Scientist: The target is a SnoaL-like domain-containing protein, with this sequence: MTIAEIAKDFTELLKQGENEAAAEKYNSDDIVSYEAMEGPMAISRGKEALRQKGQWWQENNEVHGGSVEGPYVNGDQFAVRFKFDITPKATGERVTMDEVGLYTVKNGKITEERFYY

The starting minibinder is: SIALHTLMQLLFAFSQGPEEFKEVKDFIKNMANLQIQKEVLKLVILLRDRLKKEAKTGKDPAQAQKAFEDFDKFVKELKPLIKRLKKKLKAAQ

A model of the two together, with the target as the first chain:
């Protein structure tokens, strides 16, 4: 598959709310994920670590709506914009998340994701 | 926002265990970024106040009370650090 075909299918799965399926299909086993902020847990390594972090997020936030825009392909990378209206269960305060994910593709798999916010 | 994601890191660390929680608390306390620390403090106060209500009327009041105590302690540790950073930045103007 070309990067354009991978980016399109990955992003379409995200638009459908199929985040776990998208990650299962396209994340490499050795994927690295970078948050925009610094900190002890800003970097996550491995497909299972990302699955667990994503599961925790889903269990601890209520999603009211949102949009996924993209993909925007350049070279071996593609970007996706995420805008979600959420309420973290911990605070009960409704907020908007607006961020960009930059994905790097090697050998038909996503080997790096990097978030900007 | 960076502050929201910092809170999420703190909450995830809290769920992982006391060593992870301490690491993220220390990271936040040692930031030299007044705006992010202030925003994080506001969010932690909301969390703390919600936990206090849950300790009174919630499904698992003992668990909520323990969490309240942990985050109330963090609020009390973070507030004076923010005050000192404010004073330092004013003195540099």
């Amino acid at each position: 598959m070309t990067i354009a075909e991978i980016a399109k299918d990955f992003t379409e799965l995200l638009k459908q709310g199929e985040n776990e399926a998208a990650a299962e299909k396209y994340n490499s086993d050795d994927i690295v994920s970078y948050e925009a902020m610094e900190g002890p847990m800003a970097i996550s390594r491995g497909k299972e670590a990302l699955r667990q972090k994503g599961q925790w997020w889903q269990e601890n936030n209520e999603v009211h709506g949102g949009s996924v825009e993209g993909p925007y392909v350049n070279g071996d990378q593609f970007a996706v914009r995420f805008k979600f209206d959420i309420t973290p269960k911990a605070t009960g305060e409704r907020v908007t998340m607006d961020e960009v994910g930059l994905y790097t593709v090697k050998n038909g798999k996503i080997t790096e994701e990097r978030f900007y916010y | 926002s960076i502050a929201l994601h910092t809170l999420m890191q703190l909450l995830f660390a809290f769920s992982q265990g006391p060593e992870e929680f301490k690491e993220v608390k220390d990271f936040i306390k040692n930031m030299a970024n007044l705006q992010i620390q202030k925003e994080v403090l506001k969010l932690v106060i909301l969390l703390r106040d919600r936990l206090k209500k849950e300790a009174k009327t919630g499904k698992d009041p003992a668990q909520a009370q323990k969490a309240f105590e942990d985050f109330d302690k963090f609020v009390k540790e973070l507030k004076p650090l923010i005050k000192r950073l404010k004073k330092k930045l004013k003195a540099a103007q």

Colleague: All structures and outcomes here are computed predictions rather than measurements, so real binding may differ.

Scientist: Does F12S weaken the interaction between the binder and the target?

Colleague: Yes, it is predicted to weaken it greatly. Phe12, in the binder's first helix, rests against the target's Met41 and Trp56. With serine, no reliable bound arrangement emerges, probably because a small polar group cannot cover those hydrophobic side chains. The starting design remains the parent, the best design so far.

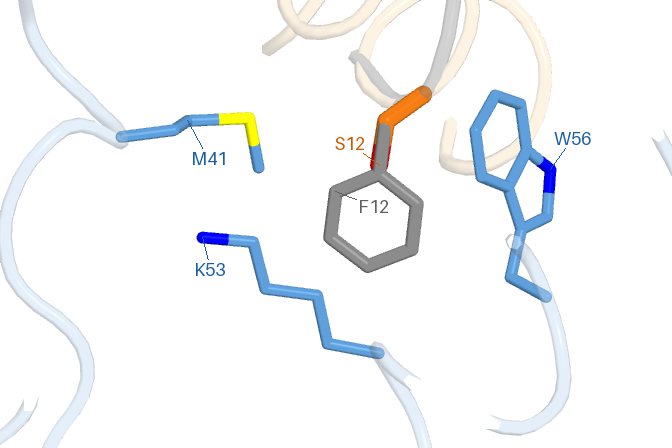
F12S is overlaid on the parent's pose, with the old side chain gray, the new one orange, and target residues Met41, Lys53 and Trp56 blue. These views use one predicted model apiece and draw its polar contacts as dashes; only those that persist from model to model count as bonds in the text.

Scientist: Would M8F be a gain or a loss for binding?

Colleague: A large predicted gain. Met8, in the first helix, touches the target's Trp56 and Pro88. Phenylalanine keeps both and also reaches Asn61 and Met97. Its broad, rigid ring seems to fill this mostly nonpolar patch better than a flexible chain does. This candidate becomes the parent.

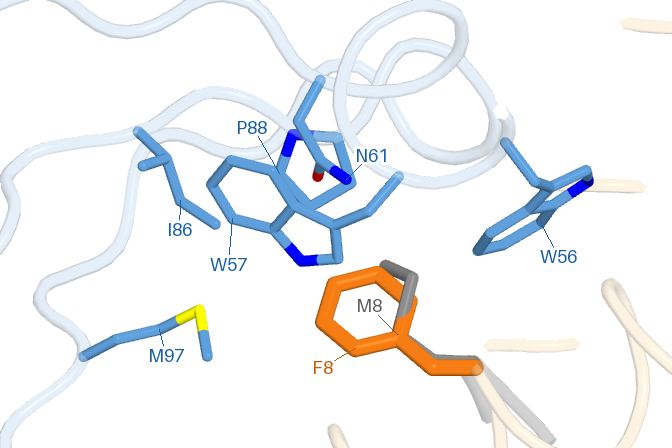
M8F is shown among target residues Trp56, Trp57, Asn61, Ile86, Pro88 and Met97.

Scientist: I need a binder at least as good as the parent. Does R50Q clear that bar?

Colleague: No, it is predicted to fall far short. Arg50, in the third helix, hydrogen-bonds to the backbone of the target's Lys89 and lies against Thr91 and Gly92. The glutamine candidate cannot be placed with confidence. Shorter and uncharged, glutamine may be unable to hold that loop as arginine does. Arg50 stays.

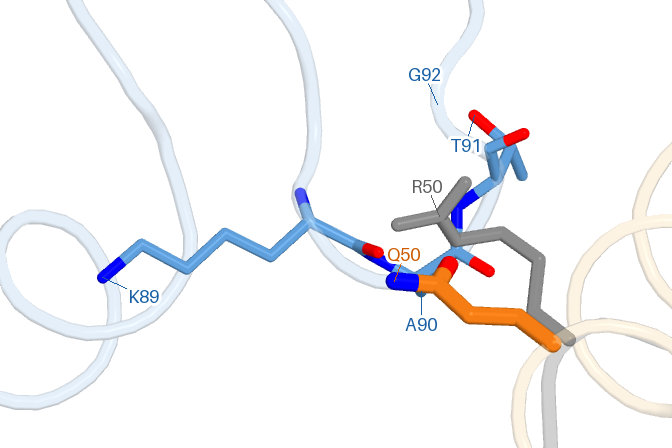
R50Q is overlaid on the parent's pose beside target residues Lys89, Ala90, Thr91 and Gly92.

Scientist: Summarise the binding consequence of L47V.

Colleague: Enhanced binding is expected. Leucine and valine at this third-helix position both touch the target's Ala90, so the contacts alone don't explain the gain. Perhaps the shorter side chain sits more comfortably against the loop. Val47 joins Phe8 in the parent.

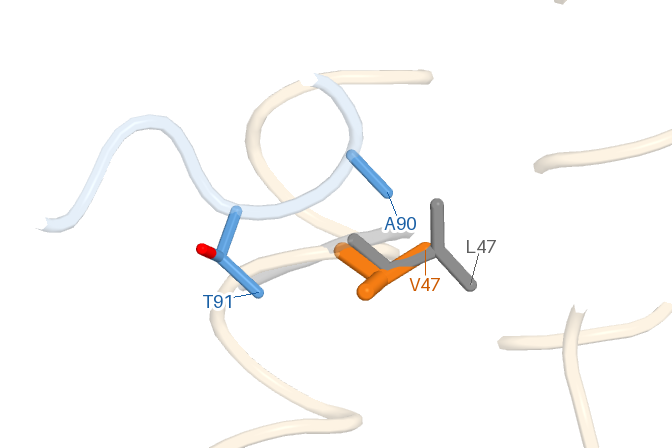
L47V is shown with target residues Ala90 and Thr91.

Scientist: What does I2V do to binding?

Colleague: Nothing notable; predicted binding holds steady. Ile2, near the beginning of the first helix, meets the target's Met37 and Tyr117, and so does valine. Both are branched and hydrophobic, and isoleucine's extra carbon appears dispensable. The parent keeps Ile2.

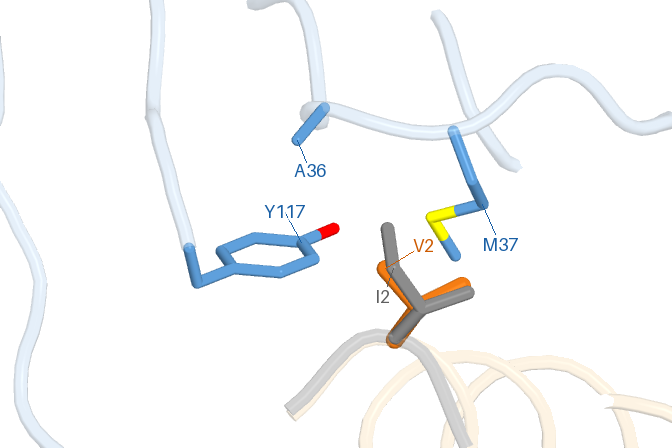
I2V is shown with target residues Ala36, Met37 and Tyr117.

Scientist: Does L46S weaken the interaction?

Colleague: Yes, the modelled interaction is much weaker. Leu46, in the third helix, leans on the target's Thr91 and Glu93, whereas serine leaves the binder without a convincing placement. Even polar residues offer carbon surfaces to pack against, and serine is probably too small to reach them. Leu46 is retained.

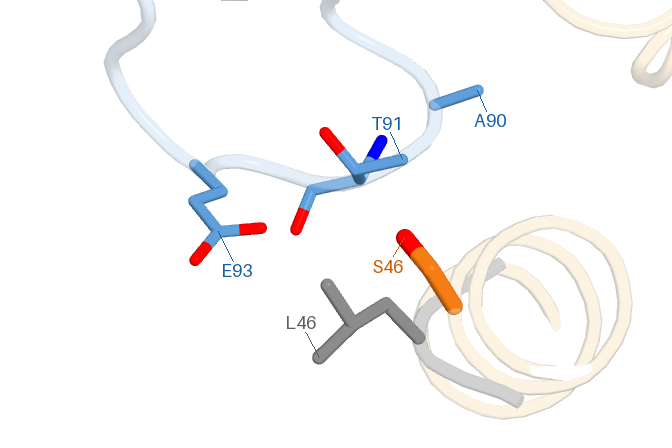
L46S is overlaid on the parent's pose near target residues Ala90, Thr91 and Glu93.

Scientist: Would L43F be a gain or a loss?

Colleague: A large loss in predicted binding. Leu43, also in the third helix, only grazes the target's Thr91 and Glu93, and phenylalanine finds no consistent partner. The binder shifts, separating its Leu4, His5 and Phe8 from the target's Met97, Met37 and Trp56, respectively. A bulky ring may not fit here in the parent's arrangement, so even a light contact need not mean spare room. Leu43 stays.

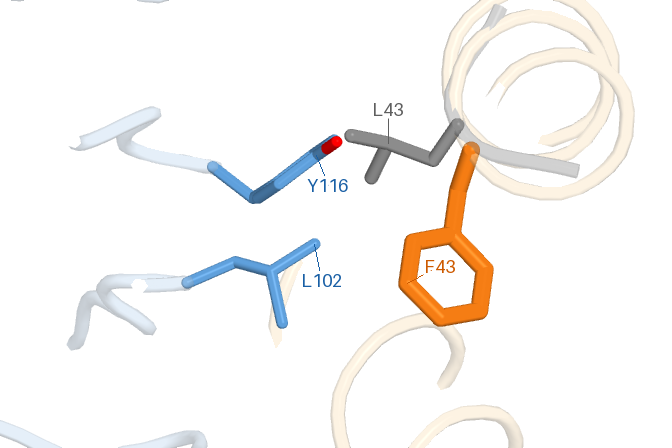
L43F is shown with the parent overlaid on the candidate's pose, alongside target residues Leu102 and Tyr116.

Scientist: Is the Q9F candidate at least as good as the parent?

Colleague: Yes, it roughly matches it in predicted binding. Gln9, in the first helix, touches the target's Met37 and Met41 and hydrogen-bonds to the Met41 backbone. Phenylalanine keeps both methionines and adds Glu35, but cannot make that bond, and the binder's His5 loses touch with Met37. The added packing may simply offset the losses. The parent keeps Gln9.

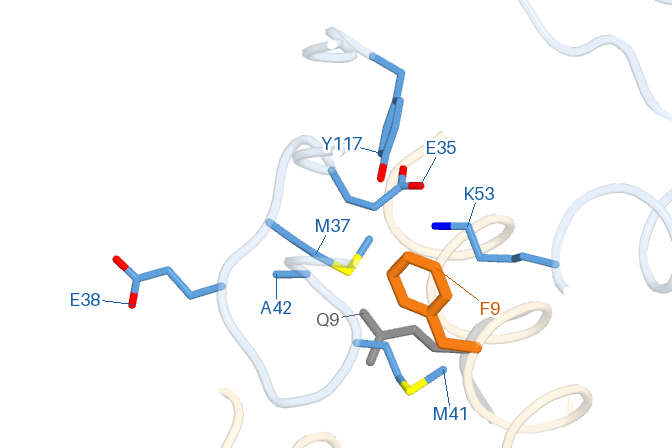
Q9F is shown among target residues including Glu35, Met37 and Met41.

Scientist: Sum up the effect of F12V on binding.

Colleague: Greatly reduced binding is predicted. In the parent, Phe12 contacts the target's Met41, Lys53 and Trp56. Valine instead meets the target's Tyr72 as the binder moves. The binder's Ile2 also loses the target's Met37, and Phe8 loses Trp57 and Asn61. Taken with serine, this suggests that position 12 needs a large side chain, and that being hydrophobic is not enough. Phe12 remains.

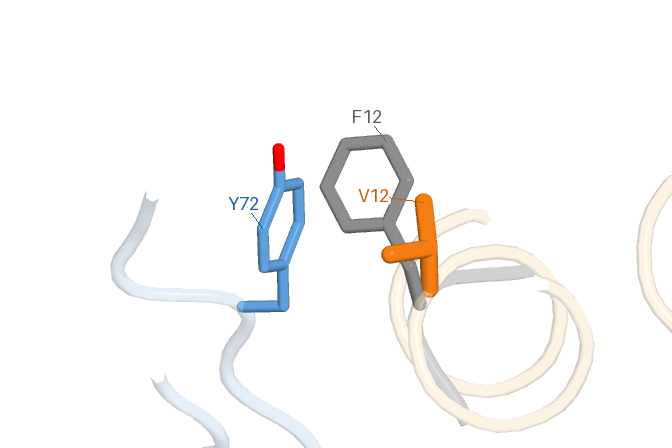
F12V is shown with the parent overlaid on the candidate's pose, alongside target residue Tyr72.

Scientist: What does S1N do to binding?

Colleague: Very little, according to the prediction. Ser1, at the binder's tip, just brushes the target's Tyr117, and asparagine has no lasting contact. Elsewhere, the binder's Thr6 picks up the target's Met37 as His5 lets it go, Phe8 loses the target's Trp57, and Gln9 loses its bond to the Met41 backbone. Swapping one small polar residue for another seems tolerable at this edge. Ser1 stays.

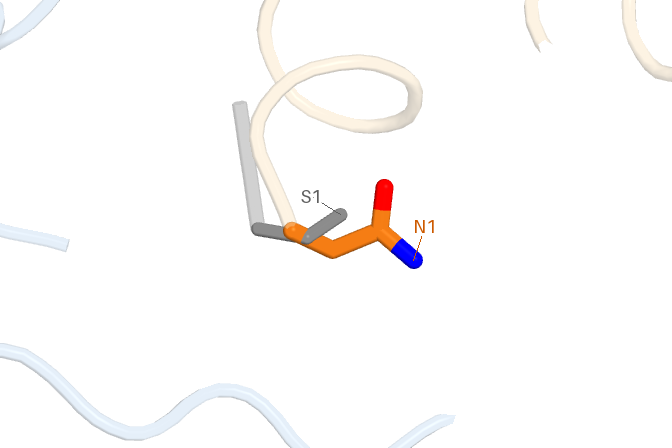
S1N is shown with no target residue near enough to draw.

Scientist: Does V47M weaken the interaction?

Colleague: Yes, a severe weakening is expected. Val47 sits against the target's Ala90, while methionine makes no stable contact with the target. The binder changes position, with Ile2 and His5 leaving the target's Met37, and Val24 leaving its Pro40. Valine outranks both leucine and methionine, which suggests that this spot suits a compact side chain. Val47 is kept.

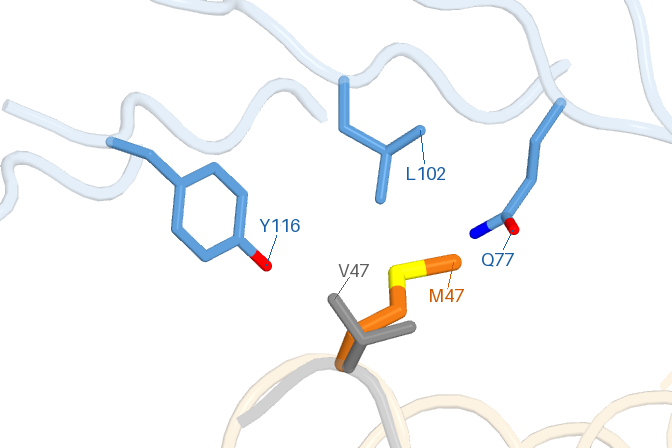
V47M is shown with the parent overlaid on the candidate's pose, alongside target residues Gln77, Leu102 and Tyr116.

Scientist: Would E20A be a gain or a loss for binding?

Colleague: A predicted gain. Glu20, in the second helix, has no persistent target contact in the parent. Alanine lightly touches the target's Met41, and the binder's Ile2 gains the target's Ala36. These small changes explain little, though removing a charge beside a hydrophobic methionine may help, as may alanine's preference for helices. The parent now carries Phe8, Ala20 and Val47.

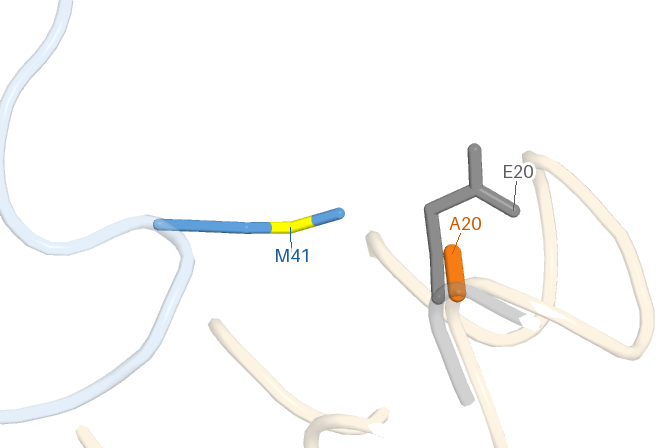
E20A is shown with target residue Met41.

Scientist: I need to at least match that parent. Does H5W manage it?

Colleague: No, its predicted binding falls short. His5, in the first helix, lies against the target's Met37, Met97 and Tyr117 and hydrogen-bonds to Glu99. Tryptophan keeps Met97 and Tyr117 and adds Trp57, but gives up Met37 and the hydrogen bond. The larger ring apparently does not repay those losses. His5 stays.

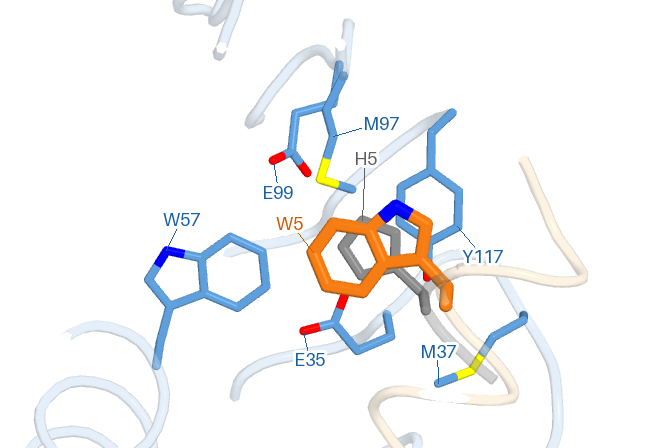
H5W is shown among target residues including Met37, Trp57, Met97, Glu99 and Tyr117.

Scientist: Summarise the binding consequence of H5M.

Colleague: Sharply reduced binding is expected. Methionine also retains the target's Met97 and Tyr117 while losing Met37 and the Glu99 bond. The binder's Leu4, Phe8 and Gln9 gain the target's Val95, Ile86 and Glu35, respectively, but Ile2, Phe8 and Gln9 lose Ala36, Trp57 and Met37. Both mutations at position 5 suggest that histidine's fit and its polar link to Glu99 matter more than added hydrophobic surface. The parent is unchanged.

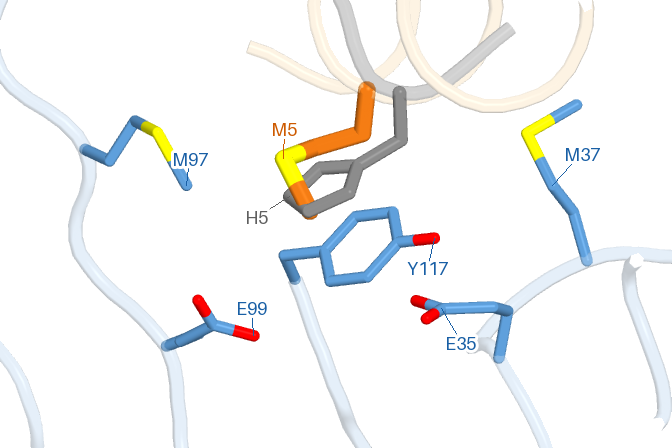
H5M is shown with target residues Glu35, Met37, Met97, Glu99 and Tyr117.

Scientist: What does S15Y do to binding?

Colleague: It greatly weakens predicted binding. Ser15, in the first helix, skims the target's Trp56, and with tyrosine no trustworthy complex emerges. There may be too little space for a large ring there, although without a reliable structure that is only an inference. Ser15 remains.

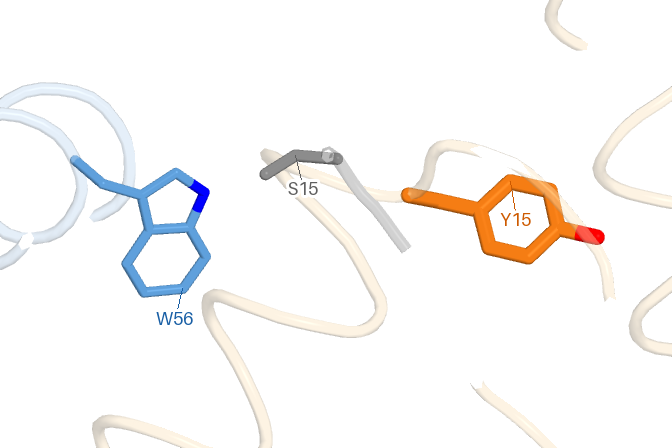
S15Y is overlaid on the parent's pose beside target residue Trp56.

Scientist: Does I2K weaken the interaction?

Colleague: Yes, the computed interaction is far weaker. Ile2 nestles against the target's Ala36, Met37 and Tyr117, while the lysine candidate has no dependable placement. Since valine is tolerated, the likely problem is putting a long, charged side chain on a largely nonpolar patch. Ile2 is kept.

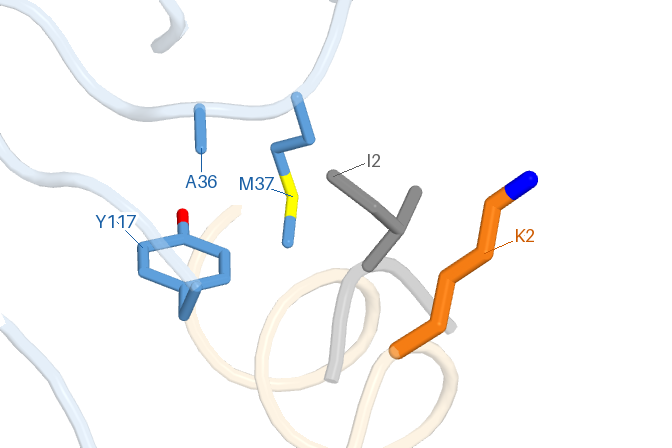
I2K is shown with target residues Ala36, Met37 and Tyr117.

Scientist: Would E23I be a gain or a loss?

Colleague: A large predicted loss. Glu23, in the second helix, makes only glancing contact with the target's Pro40, yet isoleucine leaves the binder's position uncertain. So faint a contact doesn't account for the result. Glutamate might support the helix or suit a partly exposed site better. Glu23 stays.

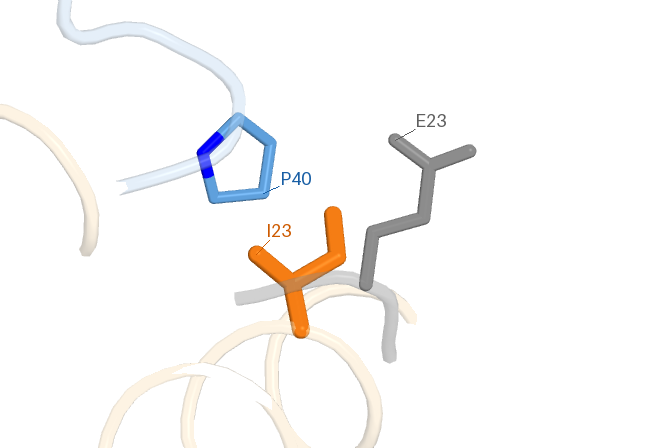
E23I is overlaid on the parent's pose beside target residue Pro40.

Scientist: Which candidate ranks best overall?

Colleague: The one combining M8F, E20A and L47V. Its predicted binding is far better than the starting design's, and its interface is modelled with confidence. Its sequence is: SIALHTLFQLLFAFSQGPEAFKEVKDFIKNMANLQIQKEVLKLVILVRDRLKKEAKTGKDPAQAQKAFEDFDKFVKELKPLIKRLKKKLKAAQ

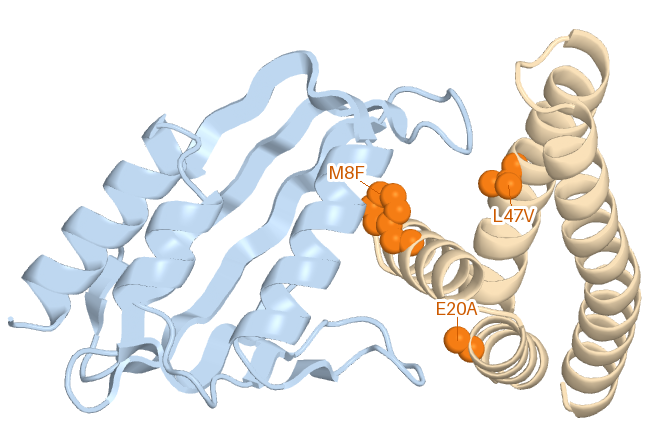
The final complex is shown with the target pale blue, the binder pale orange, and the side chains from M8F, E20A and L47V as orange spheres.

Scientist: What does this target want from a binder?

Colleague: On the binder's first helix, the predictions favor phenylalanine at positions 8 and 12, both against the target's Trp56, with one reaching Met97 and the other Met41. They favor a branched hydrophobic residue at position 2, against the target's Met37 and Tyr117, and histidine at position 5, bonded to its Glu99. Positions 1 and 9 appear more forgiving.

On the third helix, they favor Leu46, a compact Val47 and Arg50 along the target's loop from Lys89 to Glu93, with the arginine bonding to the backbone. On the second helix, whose Val24 and Phe27 cover the target's Pro40, they prefer alanine to glutamate at position 20, but glutamate to isoleucine at 23.

They argue against shrinking the binder's Phe12, Leu46 or Arg50, putting lysine at position 2, or trading the His5 hydrogen bond for hydrophobic bulk. They also disfavor a longer side chain at 47 and aromatic rings at 15 and 43, where the existing residues only just reach the target.